# A minibinder against an ABC transporter substrate-binding protein

The starting design was a 75-residue minibinder that lay mainly with its fourth and fifth helices against the target, an ABC transporter substrate-binding protein from Bacteria candidate phyla.

Starting design: GYYLAYILRRLARGNPVQSRIVKRLLDENPEYNSVKISRKQVLFLSFLFQELDRDYSEEEIEEALSFVINKIYNQ

Target: MFTTAGGVHDSLKKEFTPEGLLLGYNTMYFDDPKGSPLLKQFVREYKAKYGEYPPYECDHAYFNIESYKAAVEKAYATTKKWPSKAEVVKALEGIEVDSLSGKRSWREDHVQMCNFYQGITTHKNSYDFVTINPVEVVSTKQGMKPAGAKLMDWIAGWKI

Predicted starting complex, target first:
Amino acid sequence: MFTTAGGVHDSLKKEFTPEGLLLGYNTMYFDDPKGSPLLKQFVREYKAKYGEYPPYECDHAYFNIESYKAAVEKAYATTKKWPSKAEVVKALEGIEVDSLSGKRSWREDHVQMCNFYQGITTHKNSYDFVTINPVEVVSTKQGMKPAGAKLMDWIAGWKI
Amino acid sequence: GYYLAYILRRLARGNPVQSRIVKRLLDENPEYNSVKISRKQVLFLSFLFQELDRDYSEEEIEEALSFVINKIYNQ
């Protein structure tokens, strides 16, 4: 069953979470086999500090902070003054930064681009909670409505 | 497969407008409760509900959901 419930590992303990379920994670999966060194370092530090593994919301917060910093720098480079809120919002359009899950961007229509992770629950791991395997990744670029497309045209064109 | 009605309720959870529309569509069409869908259809519905959480009117949301559910049901 596809869900976004992958952020709270204590609710996914092996003793009450069976194998073979369809489970999904938004934007970030802490145990991504293709995870960057940045993700791996963050997971280690988060575990050391809090005694638990990071939920996907960490990637959202990380991206928001990094994209804001990049937008301010971009706007400042043009005006040589601290940018207004409106100038930051304009600078965010099309910006791309490195986040925990990899490169993420703001689309020109303000959609935040990200990954979705899906897989089948397994107990075959060193944790006391389920993980997923195989990990399948779908991006908002591949799955979301393209910028400027009409809603009904997009859903009519979907081959399901 | 996965039950369509269950997936719709889960995806609409936390959004009052979407939840009300999903409830109405399922109440008015009890035959949908026996429909099962594929992983690909679950994934598409996930992206659809995320898109519908943007600046769409209640009428636009209902039209989109009715269309997609009807397309799934009649395949």

Binder helix 4 ran from target Phe2 and Leu22 past Val138 and Met144 to Trp154. Helix 5 covered the target's C-terminal end from Leu151 onward, while the binder's N-terminal region met target Met1. All structures and binding effects here were computed, and none was tested by experiment.

1. The first candidate changed binder Phe44 to Trp, and predicted binding was about the same. The larger ring kept target Trp158 and Ile160 but traded Trp154 and Ile155 for Lys159. The starting design remained the incumbent, the best so far and the basis for the next candidate.

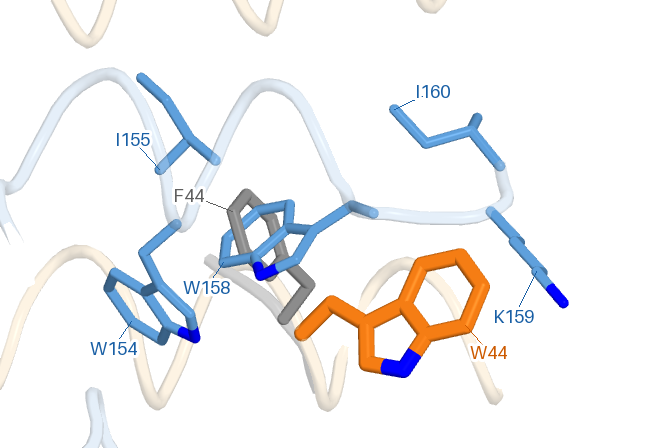
Phe44 to Trp, with the old side chain gray, the new one orange, and target Trp154, Ile155, Trp158, Lys159 and Ile160 blue. Each close-up shows one of several predicted models, with close polar atoms joined by dashes; the discussion ignores those that don't recur across predictions.

2. Glu63 to Leu left predicted affinity essentially unchanged. Either side chain rested against target Met152, so a more hydrophobic partner for that methionine brought no evident benefit.

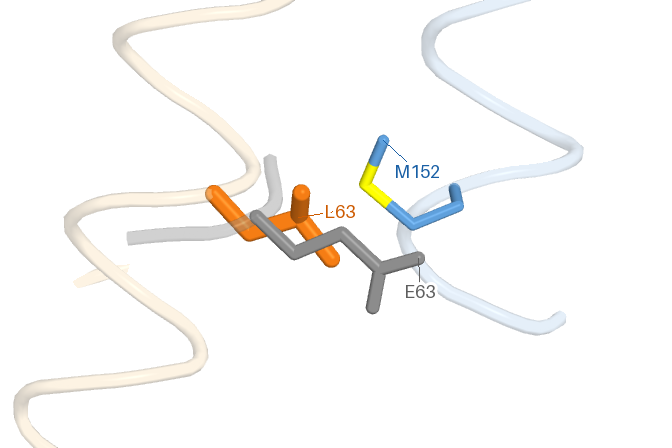
Glu63 to Leu beside target Met152.

3. Arg54 to Lys was predicted to impair binding. From a binder loop, arginine had formed a salt bridge with target Asp109 and a hydrogen bond to its backbone. Lysine lost both while staying near the positive target Arg107. Arginine's longer reach and branched hydrogen-bonding group probably mattered more than charge alone.

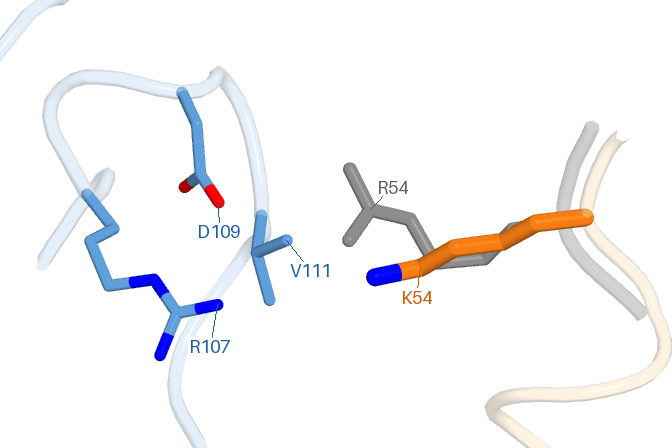
Arg54 to Lys with target Arg107, Asp109 and Val111.

4. Phe67 to Lys with Val68 to Leu, both in helix 5, came out level in the prediction. Lysine kept the ring's contacts with target Met152, Ile155 and Ala156, presumably through its hydrocarbon stem, and leucine added target Trp158 without a net advantage.

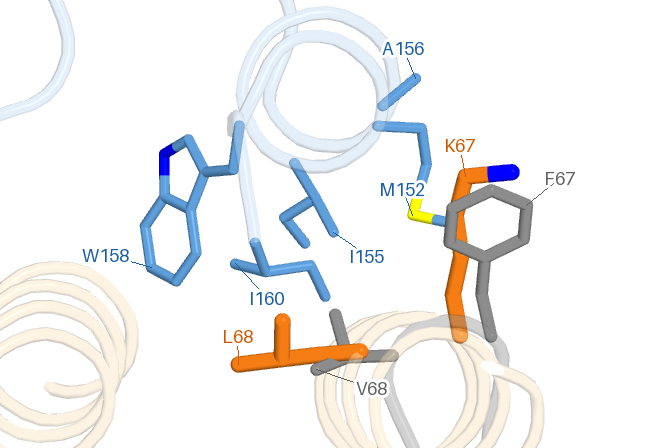
Phe67 to Lys and Val68 to Leu with target Met152, Ile155, Ala156 and Trp158.

5. With Arg39 to Tyr and Val42 to Ile, predicted binding was weaker. Position 39 shifted from target Leu22 to Ile120 and Glu136, and position 42 from target Phe2 to Leu22. Further along helix 4, binder Gln50 lost target Met144. The effects of the two substitutions could not be separated here.

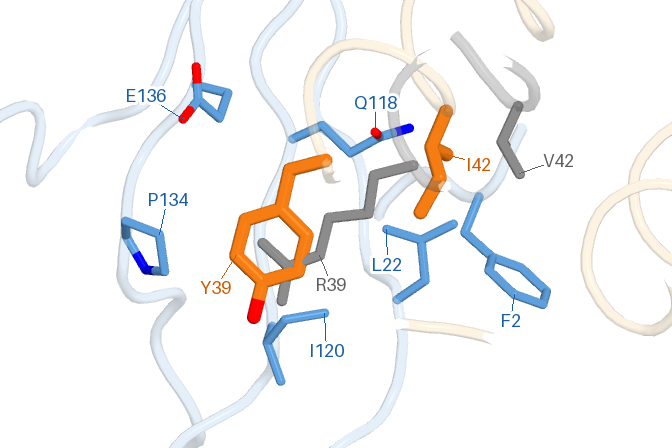
Arg39 to Tyr and Val42 to Ile with target Phe2, Leu22, Ile120 and Glu136.

6. Leu43 to Ile with Phe47 to Met came out behind in the prediction. Isoleucine kept target Val138 and added Gln118. Methionine gave up the ring's contacts with target Phe116, Val138 and Met144 and reached Trp154 and Trp158 instead, making it the likelier, though unproven, cause.

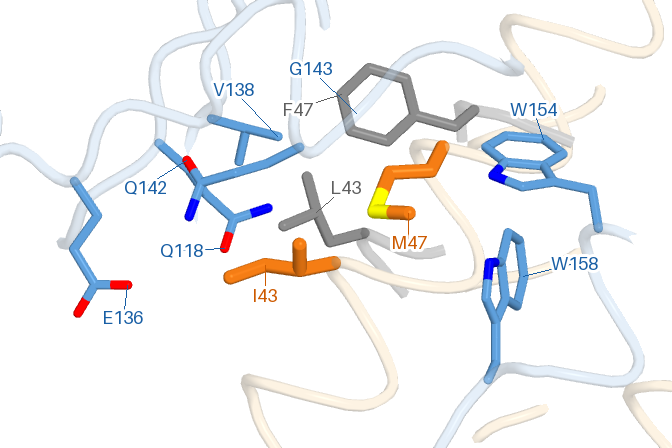
Leu43 to Ile and Phe47 to Met with target Gln118, Val138, Gly143, Trp154 and Trp158.

7. Lys71 to Arg made little difference to predicted binding. Lysine already donated hydrogen bonds to the backbone of target Ala156 and Trp158, at a helix end where exposed carbonyls suit a positive group. Arginine added a bond to the backbone of target Ile155 and contact with Ile160, to no clear effect.

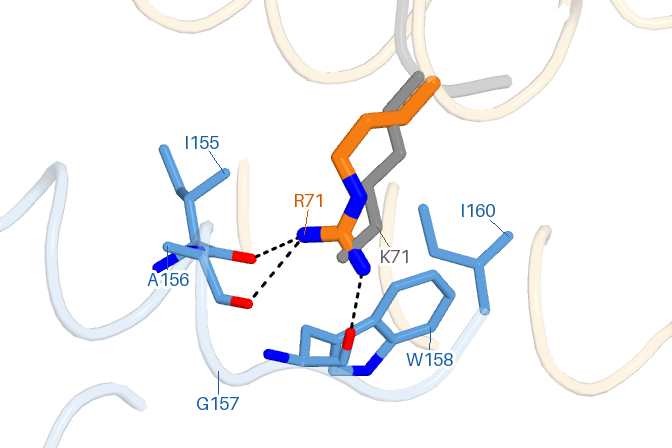
Lys71 to Arg with target Ile155, Ala156, Trp158 and Ile160.

8. Arg10 to Trp with Gln41 to Glu was predicted to boost binding. In helix 1, arginine had only grazed target Met1 and Thr3, whereas tryptophan lay against Phe2 and Thr3, and binder Ile7 also reached that phenylalanine. Binder Glu41 and Ile72 gained target Trp158, although binder Phe44 lost target Ile160 and binder Phe47 lost target Phe116. Fuller burial of target Phe2 was a plausible explanation, but neither substitution was tried alone. Both were carried forward in the new incumbent.

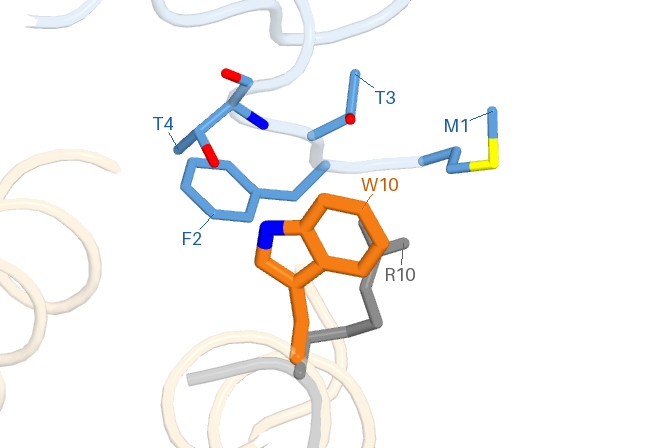
Arg10 to Trp with target Met1, Phe2, Thr3 and Thr4.

9. Lys71 to Arg, made on this incumbent, left predicted affinity about where it was. Both residues bonded to the same stretch of target backbone and touched target Ile160, so they appeared interchangeable.

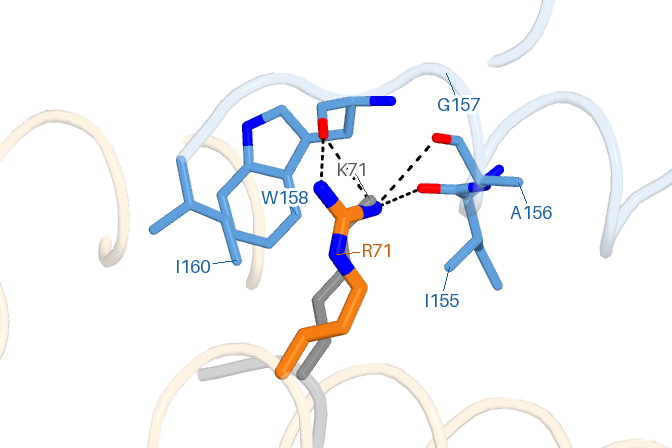
Lys71 to Arg beside target Ile155, Ala156, Trp158 and Ile160.

10. Arg54 to Lys on the same incumbent decreased predicted affinity. The salt bridge and backbone hydrogen bond to target Asp109 disappeared again, and binder Glu51 lost target Met144. The repetition strengthened the case for arginine's particular geometry.

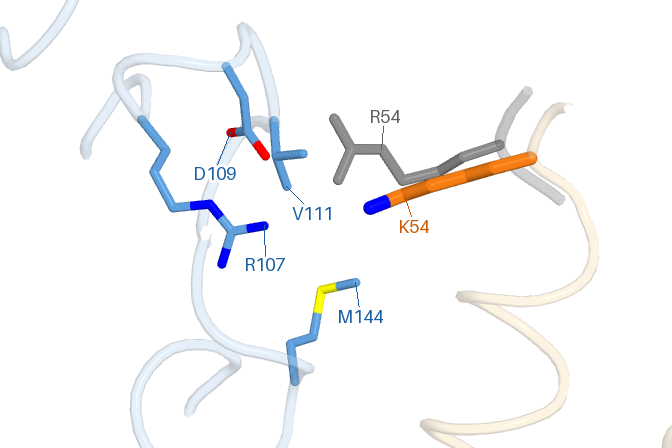
Arg54 to Lys with target Arg107, Asp109, Val111 and Met144.

11. With Ile7 to Met and Arg39 to Tyr, predicted binding was far weaker. In the incumbent, Arg39 formed a salt bridge with target Glu136 and hydrogen bonds with Gln118; neutral tyrosine touched both but made none of those bonds. Methionine lost isoleucine's contact with target Phe2, while binder Tyr6 and Trp10 lost target Met1 and Thr3, respectively. Disruption at both sites may have explained the size of the drop.

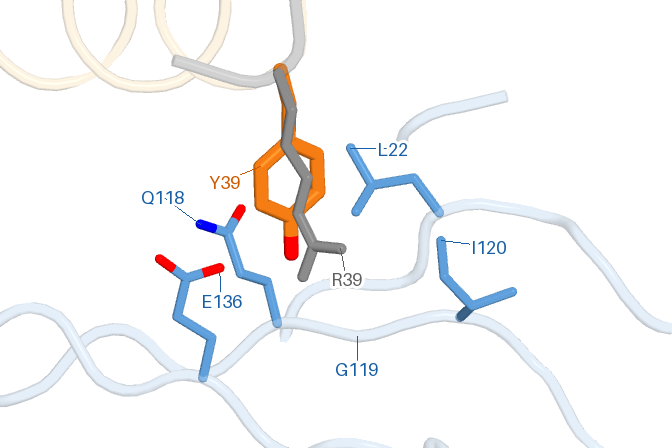
Arg39 to Tyr with target Leu22, Gln118 and Glu136.

12. Phe44 to Leu roughly tied with the incumbent in the prediction. The smaller side chain kept target Trp158 but lost Trp154. Nearby packing was reshuffled, and binder Lys40 gained a hydrogen bond to the backbone of target Lys159, perhaps compensating.

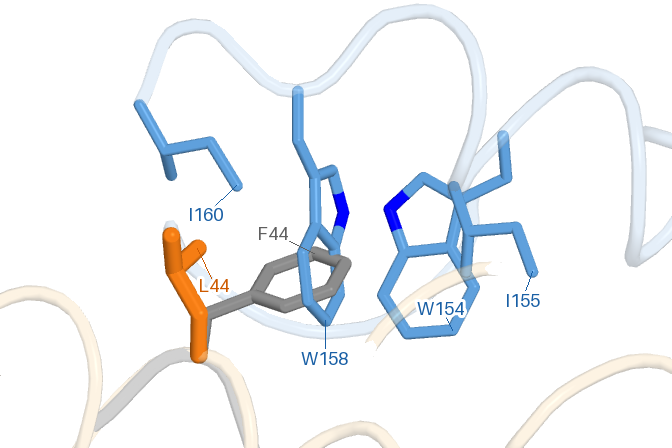
Phe44 to Leu with target Trp154, Ile155, Trp158 and Ile160.

13. Phe47 to Met, on its own, was predicted to diminish binding. Methionine kept target Gly143 and Met144 and gained Phe116, but lost Val138 and Thr140; binder Arg39 also lost contacts. Both candidates carrying Met47 had lost its position's contact with target Val138, suggesting that a broad, rigid ring fitted this surface better than a flexible chain.

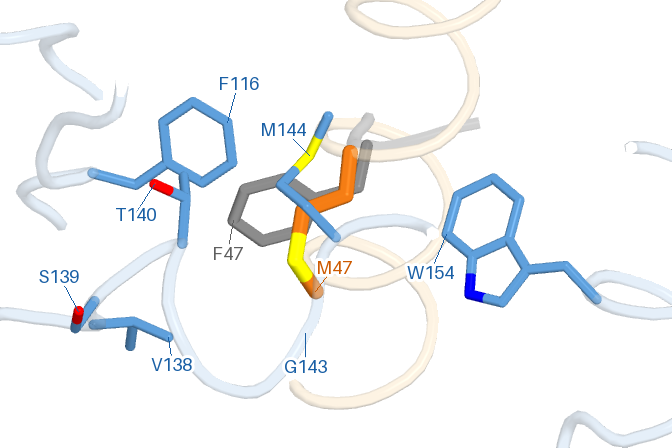
Phe47 to Met with target Phe116, Val138, Thr140, Gly143 and Met144.

14. After Val42 to Lys and Glu63 to Ile, predicted affinity decreased. Lysine kept target Leu22 but exchanged Phe2 for Thr3, while isoleucine stayed on target Met152. Since position 63 had tolerated leucine, the likelier cause was a charge introduced into the hydrophobic patch around position 42.

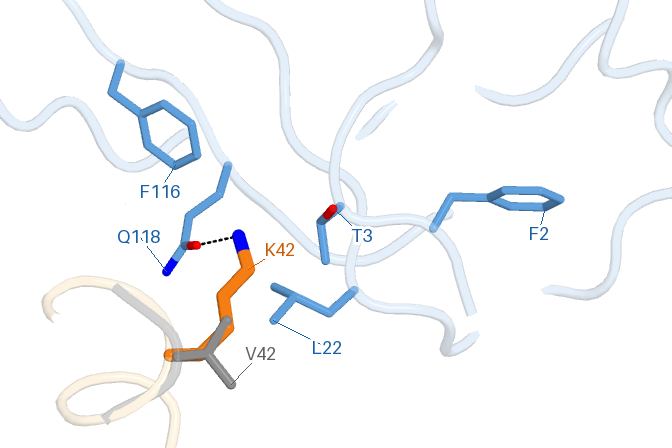
Val42 to Lys with target Phe2, Thr3 and Leu22.

15. Val42 to Ile alone had no appreciable effect on predicted binding. Isoleucine held target Phe2 while losing Leu22. This pointed toward Arg39 to Tyr as the liability in candidate 5, although the incumbent had changed since then.

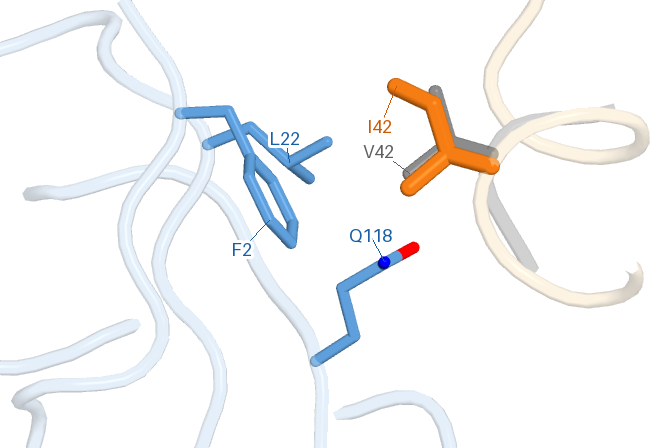
Val42 to Ile with target Phe2, Leu22 and Gln118.

16. Ser46 to Tyr was predicted to improve binding. Serine, in the middle of helix 4, had only brushed target Phe2. Tyrosine reached far enough to lay its ring against target Phe116 and form a hydrogen bond with Asn26, apparently filling unused space with both nonpolar and polar contact. This candidate became the incumbent.

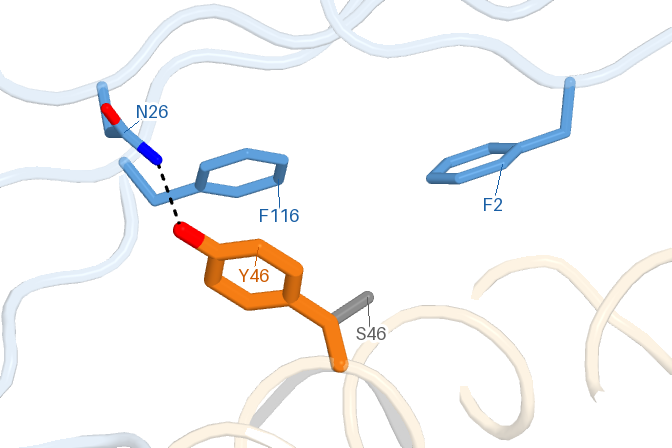
Ser46 to Tyr with target Phe2, Asn26 and Phe116.

17. Leu43 to Lys with Tyr46 to Trp came out behind in the prediction. Tryptophan kept target Phe116 but lost the hydrogen bond to Asn26. Lysine lost target Phe116 while gaining a salt bridge with Glu136, and binder Tyr6 lost its bond to the backbone of target Phe2. The missing hydroxyl, the charge beside target Val138, or both could have been responsible.

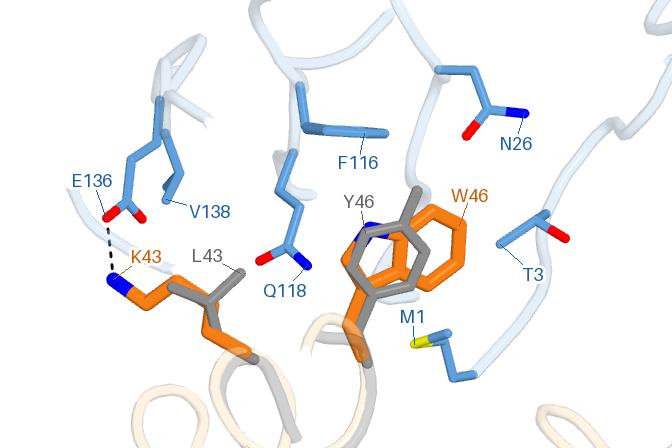
Leu43 to Lys and Tyr46 to Trp with target Asn26, Phe116, Glu136 and Val138.

18. Phe44 to Arg left predicted binding much as it was. Arginine kept target Trp158, lost Trp154 and Ile155, and bonded to the backbone of Lys159. As with the other substitutions at this position, binder Leu48 picked up target Trp158, which may have cushioned the change.

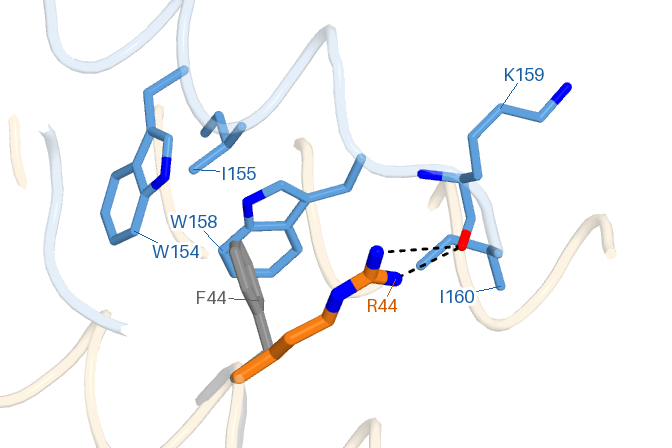
Phe44 to Arg with target Trp154, Ile155, Trp158 and Lys159.

The best design overall was candidate 16, carrying Arg10 to Trp, Gln41 to Glu and Ser46 to Tyr. Its predicted binding was stronger than the starting design's, and its interface was modelled with confidence.

Final design: GYYLAYILRWLARGNPVQSRIVKRLLDENPEYNSVKISRKEVLFLYFLFQELDRDYSEEEIEEALSFVINKIYNQ

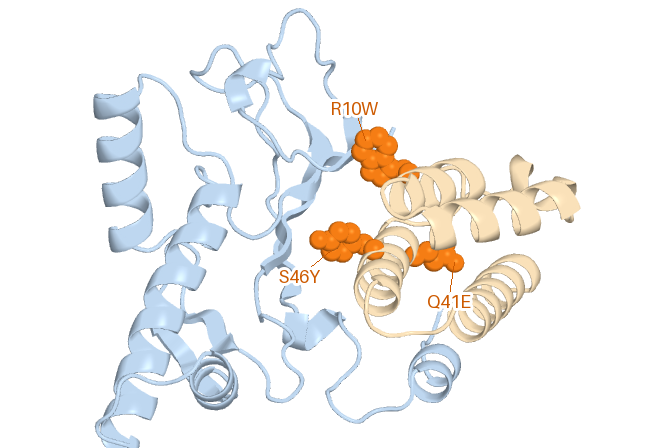
The final complex, with the target pale blue, the binder pale orange and the side chains that differ from the start as orange spheres.

For this target, the predictions favored hydrophobic packing along binder helix 4, flanked by specific polar contacts. They preferred tyrosine at 46, against target Phe116 and Asn26; phenylalanine at 47, over target Val138, Gly143 and Met144; and arginine at 54, paired with target Asp109. Trp10 and Glu41 were favored as a pair. Less directly, the results supported Arg39 near target Glu136, nonpolar side chains at 7 and 42 around target Phe2, and leucine at 43.

The predictions argued against lysine at 54 and methionine at 47 and, from paired substitutions only, against methionine at 7, tyrosine at 39, lysine at 42 or 43, and tryptophan at 46. Binder positions 44, 63, 67, 68 and 71, facing the target's C-terminal end, tolerated change but offered no predicted gain, even when a substitution added contacts.